A site that mixes aromatic rings, uncharged polar groups and charges of both signs poses a chemical problem: a binder must cover the nonpolar surface while repaying any polar group it strips of water. The target here, a bacterial NYN domain-containing protein, presents such a site across helices, strands and loops, and the binder is a nanobody. All structures and outcomes below come from computation rather than measurement.

Target sequence: MTNRRLWLIDAGYMYRGQSYFSREYSIDYVKLRNKLEAETPIWRAYYLNSIPHPTPESQIAFYNWMRSAPPQGPKIITKLYELRTSEINELYCEQCRRKVPVTCPNDRAHRLSREQQKGVDVGLATLALTHIENYDTLILSSGDSDLLDAVEYITEKNKRFELLVFKNGVSTDLQCRADRIWWIDEFAHEVAREARVMS

Starting nanobody: QVQLVESGGGLVQPGGSLRLSCAASRSIASIYDVGWYRQAPGKERESVASHFIGGDTLYADSVKGRFTISRDNAKNTVYLQMNSLKPEDTAVYYCTTADYPTGDRSWGQGTQVTVSS

Computed backbone of the complex, before any changes:
């Protein structure tokens, strides 16, 4: 009768996956949703990402399109988290067995920093768990084994687990737990965004 | 969009090193994907290296272990350290940024690297 499917999309994973597949390749999420829905409807789809502030206009336009209804857009709910920068003043030295100060080798007065994505893994797990009564199948577009505990929980509650992923960057543990793996590489031409190549 | 200017190319003997620099016209701190492509005469442009926000990197198999990409957000600059250069590395090297998550790219004008005895 029904197989209610929840589709959770890790934007960073998907961008890196399409880049490993081909640097000139991008997914058309309308086509990708249609590919999945040829079998059964998707109940809900979520696209989770970290974004800078201020957010560039091109990114705003992309997220507006992502949320747009068919046929113009793929009707995917966006959950957007703040991209954070943290200052790096020390690192753990395994030889000294303590944190040691670090400075830029070019100038001691330079500030070292790291951009960090935040909230996406927690958001993916939270959506999988809080919607558990509303779906029968979880489709996950992420390769990070950090989600394994959430996957184990939902499968213990008799939910099916499927991966929709590229061949590169998917943990063996997730693959072993999947009831089905959709390798995007195998149908990439069917779901490709039309080339908008040069500036 | 962003304008990119490469420098640091030149002639070098096999086994030598070069460091390419790419100055951006605006902040790269929030640009998810910065990278380098190259194009040898008569060949298609190919990806060399990418540096993603969060520190993940991607290298072409032919340059792994020899090339290192990095970015300096304070100087608004992307670097490519090229070690153990081979004649096969001879190409015009292009700095690039991509709009995230669409993947649409901005390109520099390129800098020539020639590896020859």
């Amino acid at each position: 009768m029904t197989n209610r499917r929840l589709w959770l999309i890790d934007a960073g994973y998907m961008y890196r996956g399409q880049s490993y597949f081909s640097r000139e390749y991008s997914i058309d999420y309308v086509k990708l949703r249609n590919k999945l829905e040829a079998e059964t409807p998707i109940w809900r789809a979520y696209y989770l990402n970290s974004i800078p502030h201020p957010t560039p206009e091109s990114q705003i336009a992309f997220y507006n399109w992502m949320r747009s209804a068919p046929p113009q857009g793929p009707k995917i709910i966006t959950k957007l988290y703040e991209l954070r920068t943290s200052e790096i003043n020390e690192l753990y030295c395994e030889q000294c067995r303590r944190k040691v100060p670090v400075t830029c080798p070019n100038d001691r007065a330079h500030r070292l920093s790291r951009e960090q994505q935040k909230g996406v893994d927690v958001g993916l797990a939270t959506l999988a768990l809080t919607h558990i009564e509303n779906y029968d199948t979880l489709i996950l577009s992420s390769g990070d084994s950090d989600l394994l505990d959430a996957v184990e929980y939902i499968t213990e509650k008799n939910k099916r687990f499927e991966l929709l992923v590229f061949k590169n960057g998917v943990s063996t543990d997730l693959q072993c737990r999947a009831d089905r793996i959709w390798w995007i590489d195998e149908f990439a031409h069917e779901v490709a965004r039309e080339a908008r190549v040069m500036s | 969009q962003v304008q990119l200017v490469e420098s640091g190319g030149g002639l070098v003997q096999p086994g030598g090193s070069l460091r390419l620099s790419c100055a951006a016209s605006r902040s790269i701190a929030s640009i998810y994907d910065v990278g380098w492509y190259r194009q040898a005469p008569g060949k298609e442009r190919e990806s060399v290296a990418s540096h993603f926000i969060g520190g993940d990197t991607l290298y072409a198999d032919s340059v792994k272990g020899r090339f290192t990409i990095s970015r300096d957000n304070a100087k608004n600059t992307v670097y490519l350290q090229m070690n153990s250069l081979k004649p096969e590395d001879t190409a015009v090297y292009y700095c690039t940024t991509a709009d995230y998550p669409t993947g649409d790219r901005s390109w520099g004008q390129g800098t020539q690297v020639t590896v020859s005895s």

Numbering is sequential along each chain, not by an antibody scheme. Each step makes substitutions in the incumbent, the best nanobody so far.

## Step 1: Position 32

Relative to the incumbent, Tyr32Gln makes the predicted interaction neither stronger nor weaker. In CDR1, Tyr32 rests against target Tyr15 and hydrogen-bonds to target Arg16, whereas glutamine finds no lasting partner. The pose shifts: binder Pro101 gains target Gln59 and binder Arg105 reaches the backbone of target Arg23, while binder Tyr37 and Phe52 lose target Glu24 and Tyr15, respectively. Gains and losses may cancel, and Tyr32 stays.

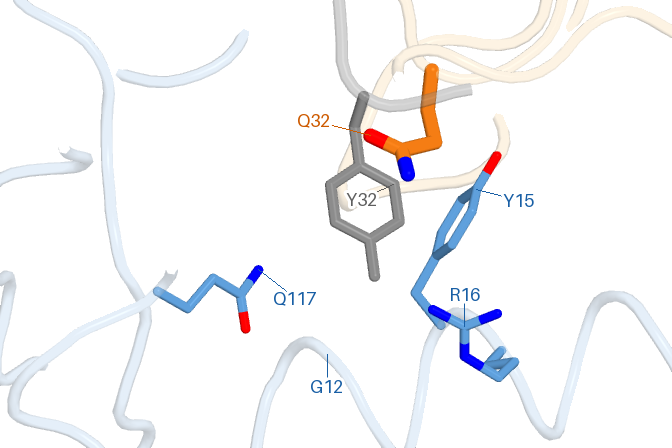
Tyr32Gln beside target Gly12, Tyr15, Arg16 and Gln117, with the old side chain gray, the new one orange and target residues blue. Each close-up shows one of several predicted models, with close polar atoms joined by dashes; the discussion ignores those that don't recur across predictions.

## Step 2: Position 53

Ile53Arg is worth a look because it improves predicted binding. In CDR2, isoleucine lies against target Leu83 and Glu115, offering the acid only hydrocarbon. Arginine gives up Leu83 but stays against Glu115 and forms a salt bridge with it, while binder Tyr32 settles against target Arg16. Pairing the charge is the likely benefit, and this variant becomes the incumbent.

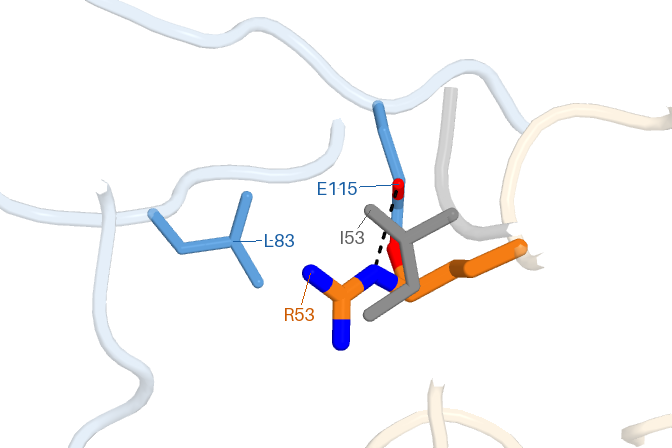
Ile53Arg with target Leu83 and Glu115.

## Step 3: Positions 98, 99, 104 and 106

The Ala98Gly + Asp99His + Asp104Gly + Ser106Gly variant seems, by prediction, to bind less strongly than the incumbent. Of these CDR3 positions, 98 and 99 only graze the target and 106 has no steady contact, before or after. Asp104, however, forms salt bridges with target Arg193 and Arg196 that glycine cannot, and binder Thr102 also loses its backbone hydrogen bond to Arg193. The added glycines may loosen the loop too, so the cause is unresolved. The incumbent stands.

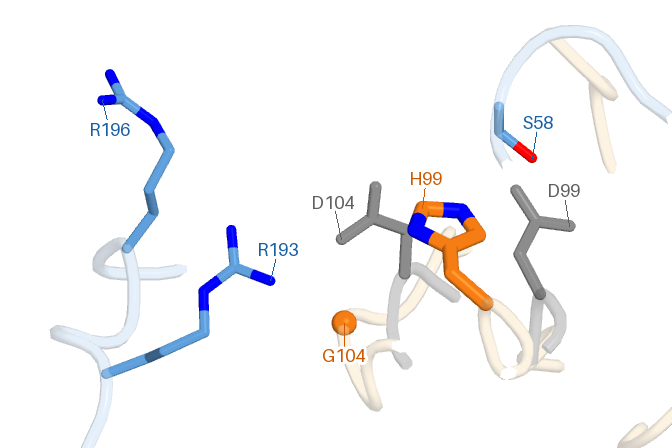
Asp104Gly and Asp99His with target Ser58, Arg193 and Arg196.

## Step 4: Positions 50, 53, 56 and 99

Ser50Tyr + Arg53Phe + Asp56Ser + Asp99Gly makes predicted binding far weaker. No reliable pose emerges, so only the old contacts can be read. In CDR2, Ser50 hydrogen-bonds to target Arg23, Arg53 pairs with target Glu115, and Asp56 pairs with target Arg16. Removing those charges together could be costly, but no substitution can be singled out, and none is kept.

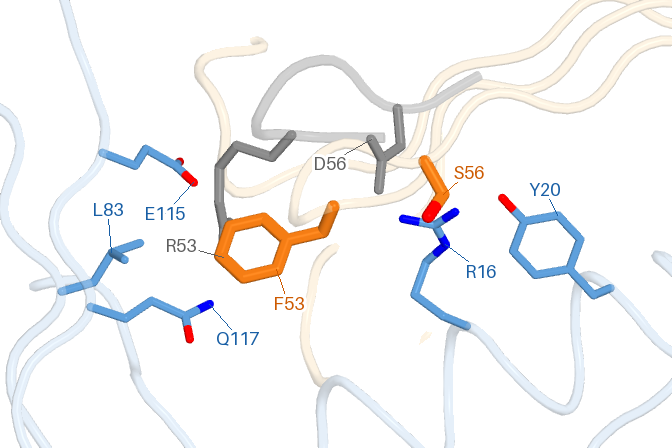
Arg53Phe and Asp56Ser laid onto the earlier design's pose, with target Arg16, Tyr20, Leu83, Glu115 and Gln117.

## Step 5: Positions 33, 52, 100 and 102

Under Asp33Glu + Phe52Pro + Tyr100Leu + Thr102Val, predicted binding is far worse, and the nanobody cannot be placed with confidence. In the incumbent, Asp33 of CDR1, Phe52 of CDR2 and Tyr100 of CDR3 all meet target Tyr15, and Thr102 lies against target Phe62. Tyr100 also hydrogen-bonds to target Asn49 and the backbone of target Gly12. Leucine has neither its ring nor its hydroxyl, and proline may distort CDR2, but either explanation is inference. The set is dropped.

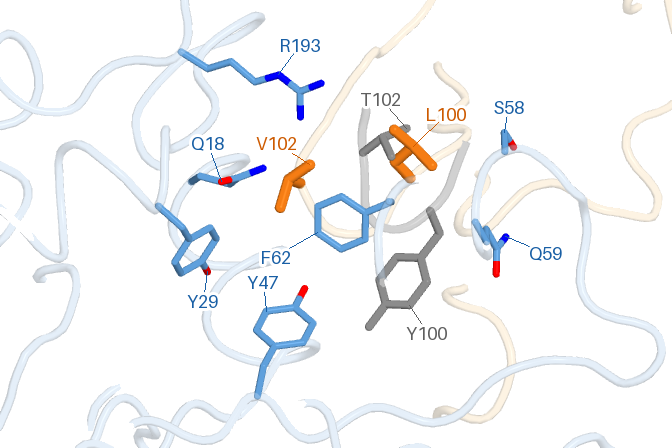
Thr102Val and Tyr100Leu with target Gln18, Tyr29, Tyr47, Ser58, Gln59, Phe62 and Arg193.

## Step 6: Position 103

Gly103Arg has no appreciable effect on predicted binding. This CDR3 glycine merely brushes target Tyr15 and Arg193. Arginine extends along target Tyr15, Gln18 and Ser19, hydrogen-bonding to Ser19 and to the backbone of target Tyr15, Ser22, Arg23 and Tyr25, while binder Phe52 loses target Arg16. Backbone carbonyls are natural partners for a guanidinium group, yet these contacts do not explain the flat result. Gly103 remains in the incumbent.

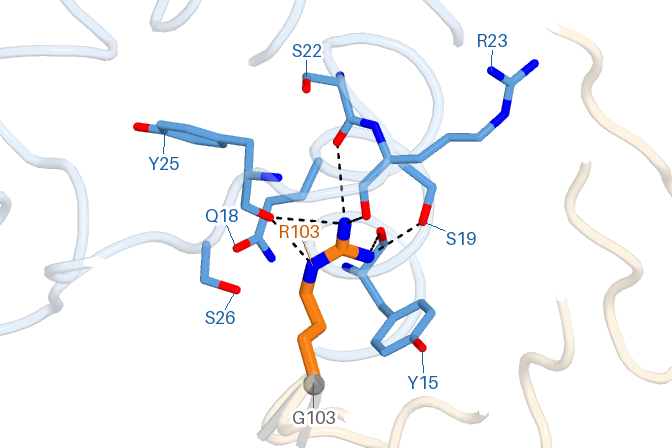
Gly103Arg with target Tyr15, Gln18, Ser19, Ser22, Arg23, Tyr25 and Ser26.

## Step 7: Positions 52, 58, 100 and 101

Compared with the incumbent, Phe52Leu + Leu58Phe + Tyr100Asn + Pro101Glu makes the predicted interaction far weaker, leaving no dependable pose. The CDR2 substitutions reshape nonpolar contacts, including that of Leu58 with target Tyr20 and Arg23. In CDR3, asparagine cannot match the reach of Tyr100, and glutamate brings a charge to where Pro101 nestles against target Gln59, Phe62 and Tyr63. Burying an acid among those rings would probably be expensive. Nothing carries forward.

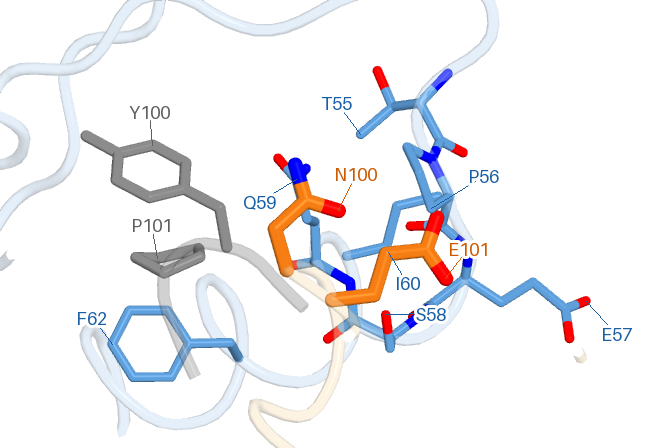
Tyr100Asn and Pro101Glu laid onto the earlier design's pose, with target Thr55, Pro56, Glu57, Ser58, Gln59, Ile60 and Phe62.

## Step 8: Positions 98, 99, 101 and 104

Ala98Glu + Asp99Ala + Pro101Met + Asp104Val is instructive because it severely impairs predicted binding. The modelled placement is too uncertain to give new contacts. Ala98 and Asp99 have little contact to lose, but methionine removes the backbone constraint of Pro101, and valine cannot pair with target Arg193 and Arg196 as Asp104 does. This step alone cannot separate those effects, and the incumbent is unchanged.

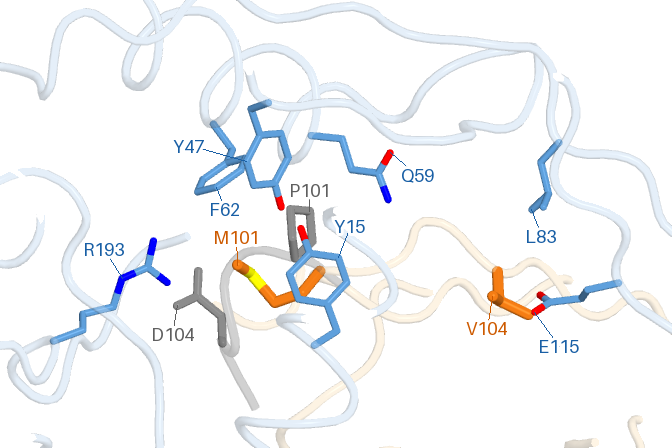
Pro101Met and Asp104Val with target Tyr15, Tyr47, Gln59, Phe62, Leu83, Glu115 and Arg193.

## Step 9: Positions 33, 99, 102 and 105

The Asp33Met + Asp99Glu + Thr102Glu + Arg105Trp variant is expected to bind far less strongly than the incumbent, and it has no credible pose. Methionine forfeits the hydrogen bond of Asp33 to target Tyr15 and its salt bridge with target Arg23, while glutamate at 102 would bring a charge near target Phe62. Replacing Arg105 in CDR3 removes a like charge close to target Arg23, but any relief is evidently outweighed. The variant is set aside.

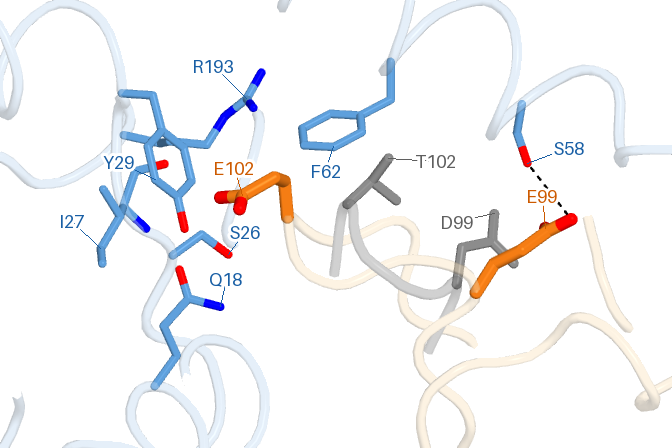
Thr102Glu and Asp99Glu with target Gln18, Ser26, Ile27, Tyr29, Ser58, Phe62 and Arg193.

## Step 10: Position 104

Asp104Asn leaves predicted binding about the same. The salt bridges with target Arg193 and Arg196 give way to a hydrogen bond with Arg193. A neutral polar group of similar shape apparently suffices, which suggests that lost charge alone does not account for steps 3 and 8. With no gain, Asp104 stays.

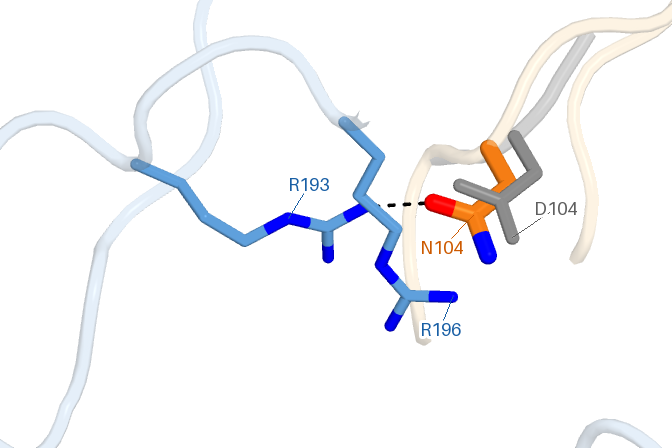
Asp104Asn with target Arg193 and Arg196.

## Step 11: Positions 32, 33, 56 and 98

With Tyr32Phe + Asp33Trp + Asp56Glu + Ala98Ile, predicted binding is much worse, and no trustworthy complex results. Phenylalanine keeps the ring at 32 and glutamate keeps the charge at 56, but tryptophan replaces a small acid that engages target Tyr15 and Arg23. Crowding there, or from isoleucine at 98, is plausible but untested. The incumbent holds.

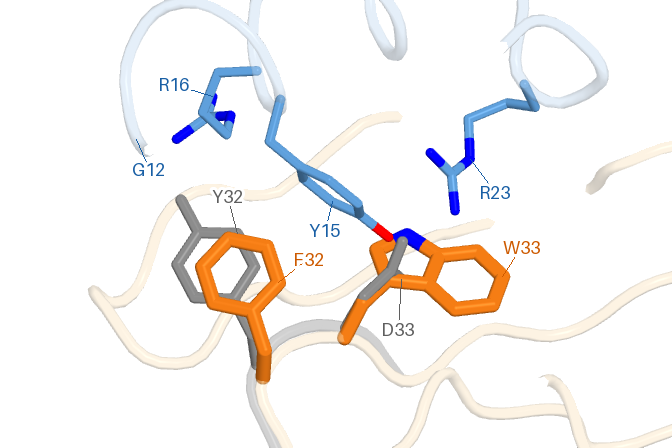
Tyr32Phe and Asp33Trp laid onto the earlier design's pose, with target Gly12, Tyr15, Arg16 and Arg23.

## Step 12: Positions 32, 50, 100 and 105

Tyr32Asp + Ser50Thr + Tyr100Asp + Arg105Leu is predicted to be highly unfavorable for binding, with the pose left undetermined. Both binder tyrosines lie against target Tyr15, and both become short acids. Step 1 shows that the ring at 32 can be spared, so suspicion falls more on Tyr100, although aspartate is a harsher replacement than glutamine. None of these is retained.

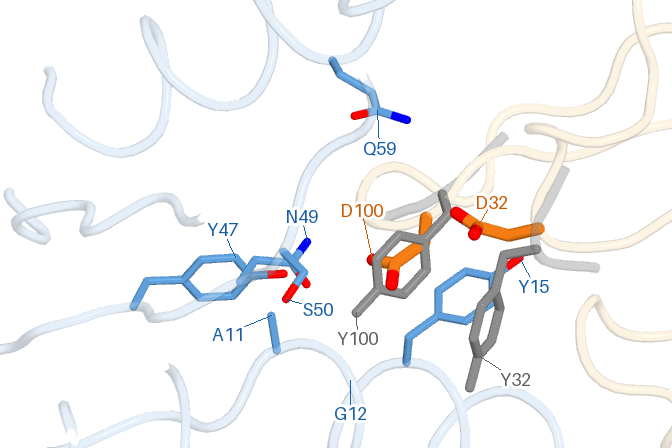
Tyr100Asp and Tyr32Asp with target Ala11, Gly12, Tyr15, Tyr47, Asn49, Ser50 and Gln59.

## Step 13: Position 101

Relative to the incumbent, Pro101Met makes the predicted interaction far weaker. This single substitution is enough to erase a convincing pose, and it could account for step 8. Methionine is nonpolar too, so hydrophobicity alone does not seem to satisfy target Gln59, Phe62 and Tyr63. Proline probably supplies a compact fit, a fixed bend in CDR3, or both, and it stays.

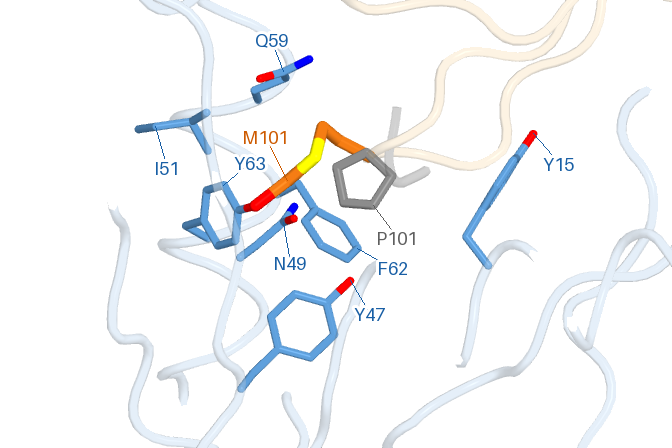
Pro101Met with target Tyr15, Tyr47, Asn49, Ile51, Gln59, Phe62 and Tyr63.

## Step 14: Positions 33, 50, 100 and 101

Asp33Lys + Ser50Thr + Tyr100Val + Pro101Leu deserves a look because it sharply impairs predicted binding. No pose is well supported. Lysine reverses the charge facing target Arg23, valine lacks the hydroxyl that Tyr100 offers target Asn49, and leucine displaces the proline that proved sensitive in step 13. Any of these might suffice, and the set is discarded.

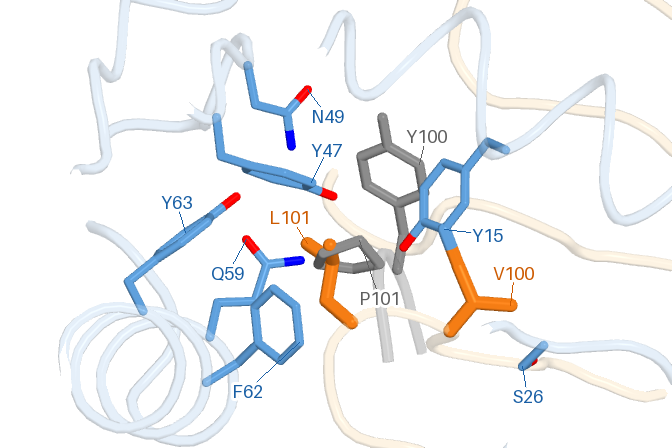
Pro101Leu and Tyr100Val with target Tyr15, Ser26, Tyr47, Asn49, Gln59, Phe62 and Tyr63.

## Step 15: Positions 50, 52, 58 and 103

It seems from the prediction that the Ser50Trp + Phe52Gln + Leu58Tyr + Gly103Arg variant binds far more strongly than the incumbent. Trp50 trades serine's hydrogen bond for a broad ring against target Arg23, an arrangement that can offer cation–π attraction. Gln52 only grazes target Tyr15, and Tyr58 only grazes Arg23, both making less contact than their predecessors. Arg103 repeats its network from step 6, and binder Arg105 gains a hydrogen bond to the Arg23 backbone. Binder Tyr32 and Asp56 let go of target Arg16.

Since Gly103Arg alone changes little, the gain appears to need something from CDR2, perhaps working together with Arg103. No single substitution earns the credit, and all four pass into the new incumbent.

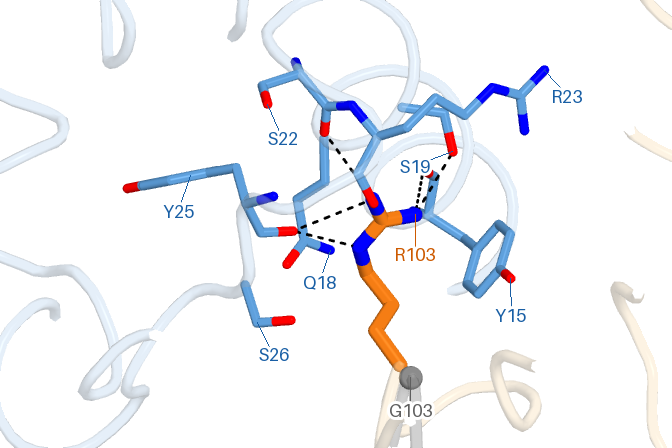
Gly103Arg with target Tyr15, Gln18, Ser19, Ser22, Arg23, Tyr25 and Ser26.

## Step 16: Positions 50, 53, 58 and 101

Trp50Ser + Arg53Ile + Tyr58Leu + Pro101Met makes predicted binding far weaker, without a reliable placement. The reversions remove the ring against target Arg23 and the charge paired with target Glu115. However, Pro101, which now also touches target Tyr47, undergoes the substitution that is so damaging alone in step 13, so little can be learned about the reversions. The incumbent stays.

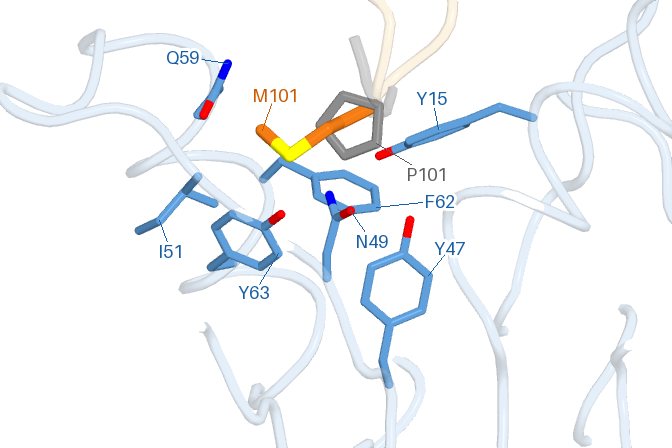
Pro101Met with target Tyr15, Tyr47, Asn49, Ile51, Gln59, Phe62 and Tyr63.

## Step 17: Positions 32, 100, 103 and 105

Under Tyr32Asn + Tyr100Asp + Arg103Asp + Arg105Gln, predicted binding is far worse, and the pose is again unresolved. Both binder rings against target Tyr15 disappear. Aspartate at 103 is too short to follow arginine's path and cannot donate hydrogen bonds to the target's backbone carbonyls, while glutamine may not reach the target Arg23 backbone as Arg105 does. The losses cannot be apportioned, and the variant is dropped.

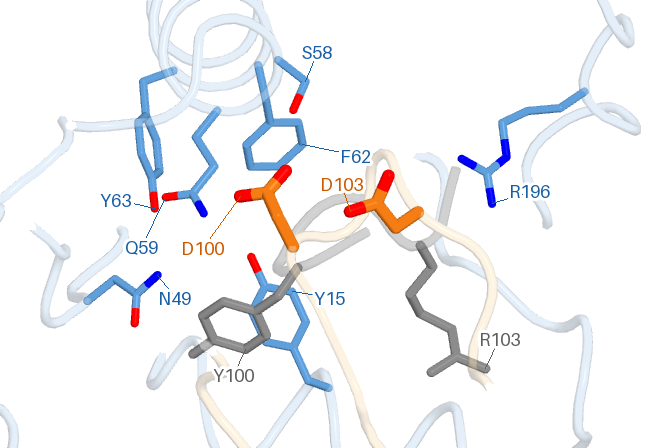
Arg103Asp and Tyr100Asp with target Tyr15, Asn49, Ser58, Gln59, Phe62, Tyr63 and Arg196.

## What the predictions favor

The best design comes from step 15 and carries Ser50Trp + Phe52Gln + Ile53Arg + Leu58Tyr + Gly103Arg. It is predicted to bind far better than the start, with moderate confidence in its interface.

Final nanobody: QVQLVESGGGLVQPGGSLRLSCAASRSIASIYDVGWYRQAPGKERESVAWHQRGGDTYYADSVKGRFTISRDNAKNTVYLQMNSLKPEDTAVYYCTTADYPTRDRSWGQGTQVTVSS

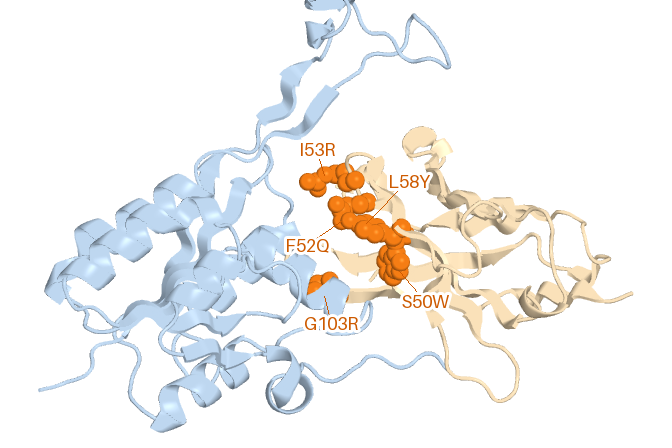
The whole final complex, with the target pale blue, the binder pale orange and side chains that differ from the start as orange spheres.

The predictions favor an interface centered on CDR3, with proline at binder position 101 against target Tyr47, Gln59, Phe62 and Tyr63. They also point to tyrosine at binder 100, meeting target Tyr15 and Asn49, and aspartate at binder 33, engaging target Tyr15 and Arg23. Every variant replacing either fares badly, though neither is tested alone.

Arginine at binder 53, opposite target Glu115, is the one isolated improvement. Tryptophan at 50 against target Arg23 and arginine at 103 along the target backbone are favored as a package with Gln52 and Tyr58. In the nanobody framework, Tyr37 and Arg45 meet target Glu24, while Arg45, Tyr94 and Trp107 cover target Met198.

There is latitude at binder 32, which tolerates glutamine, and at 104, where aspartate or asparagine can partner target Arg193. The predictions argue against replacing Pro101 with a flexible nonpolar chain, against sets of substitutions that disturb Asp33 or Tyr100, and against assuming that more contacts must mean tighter binding.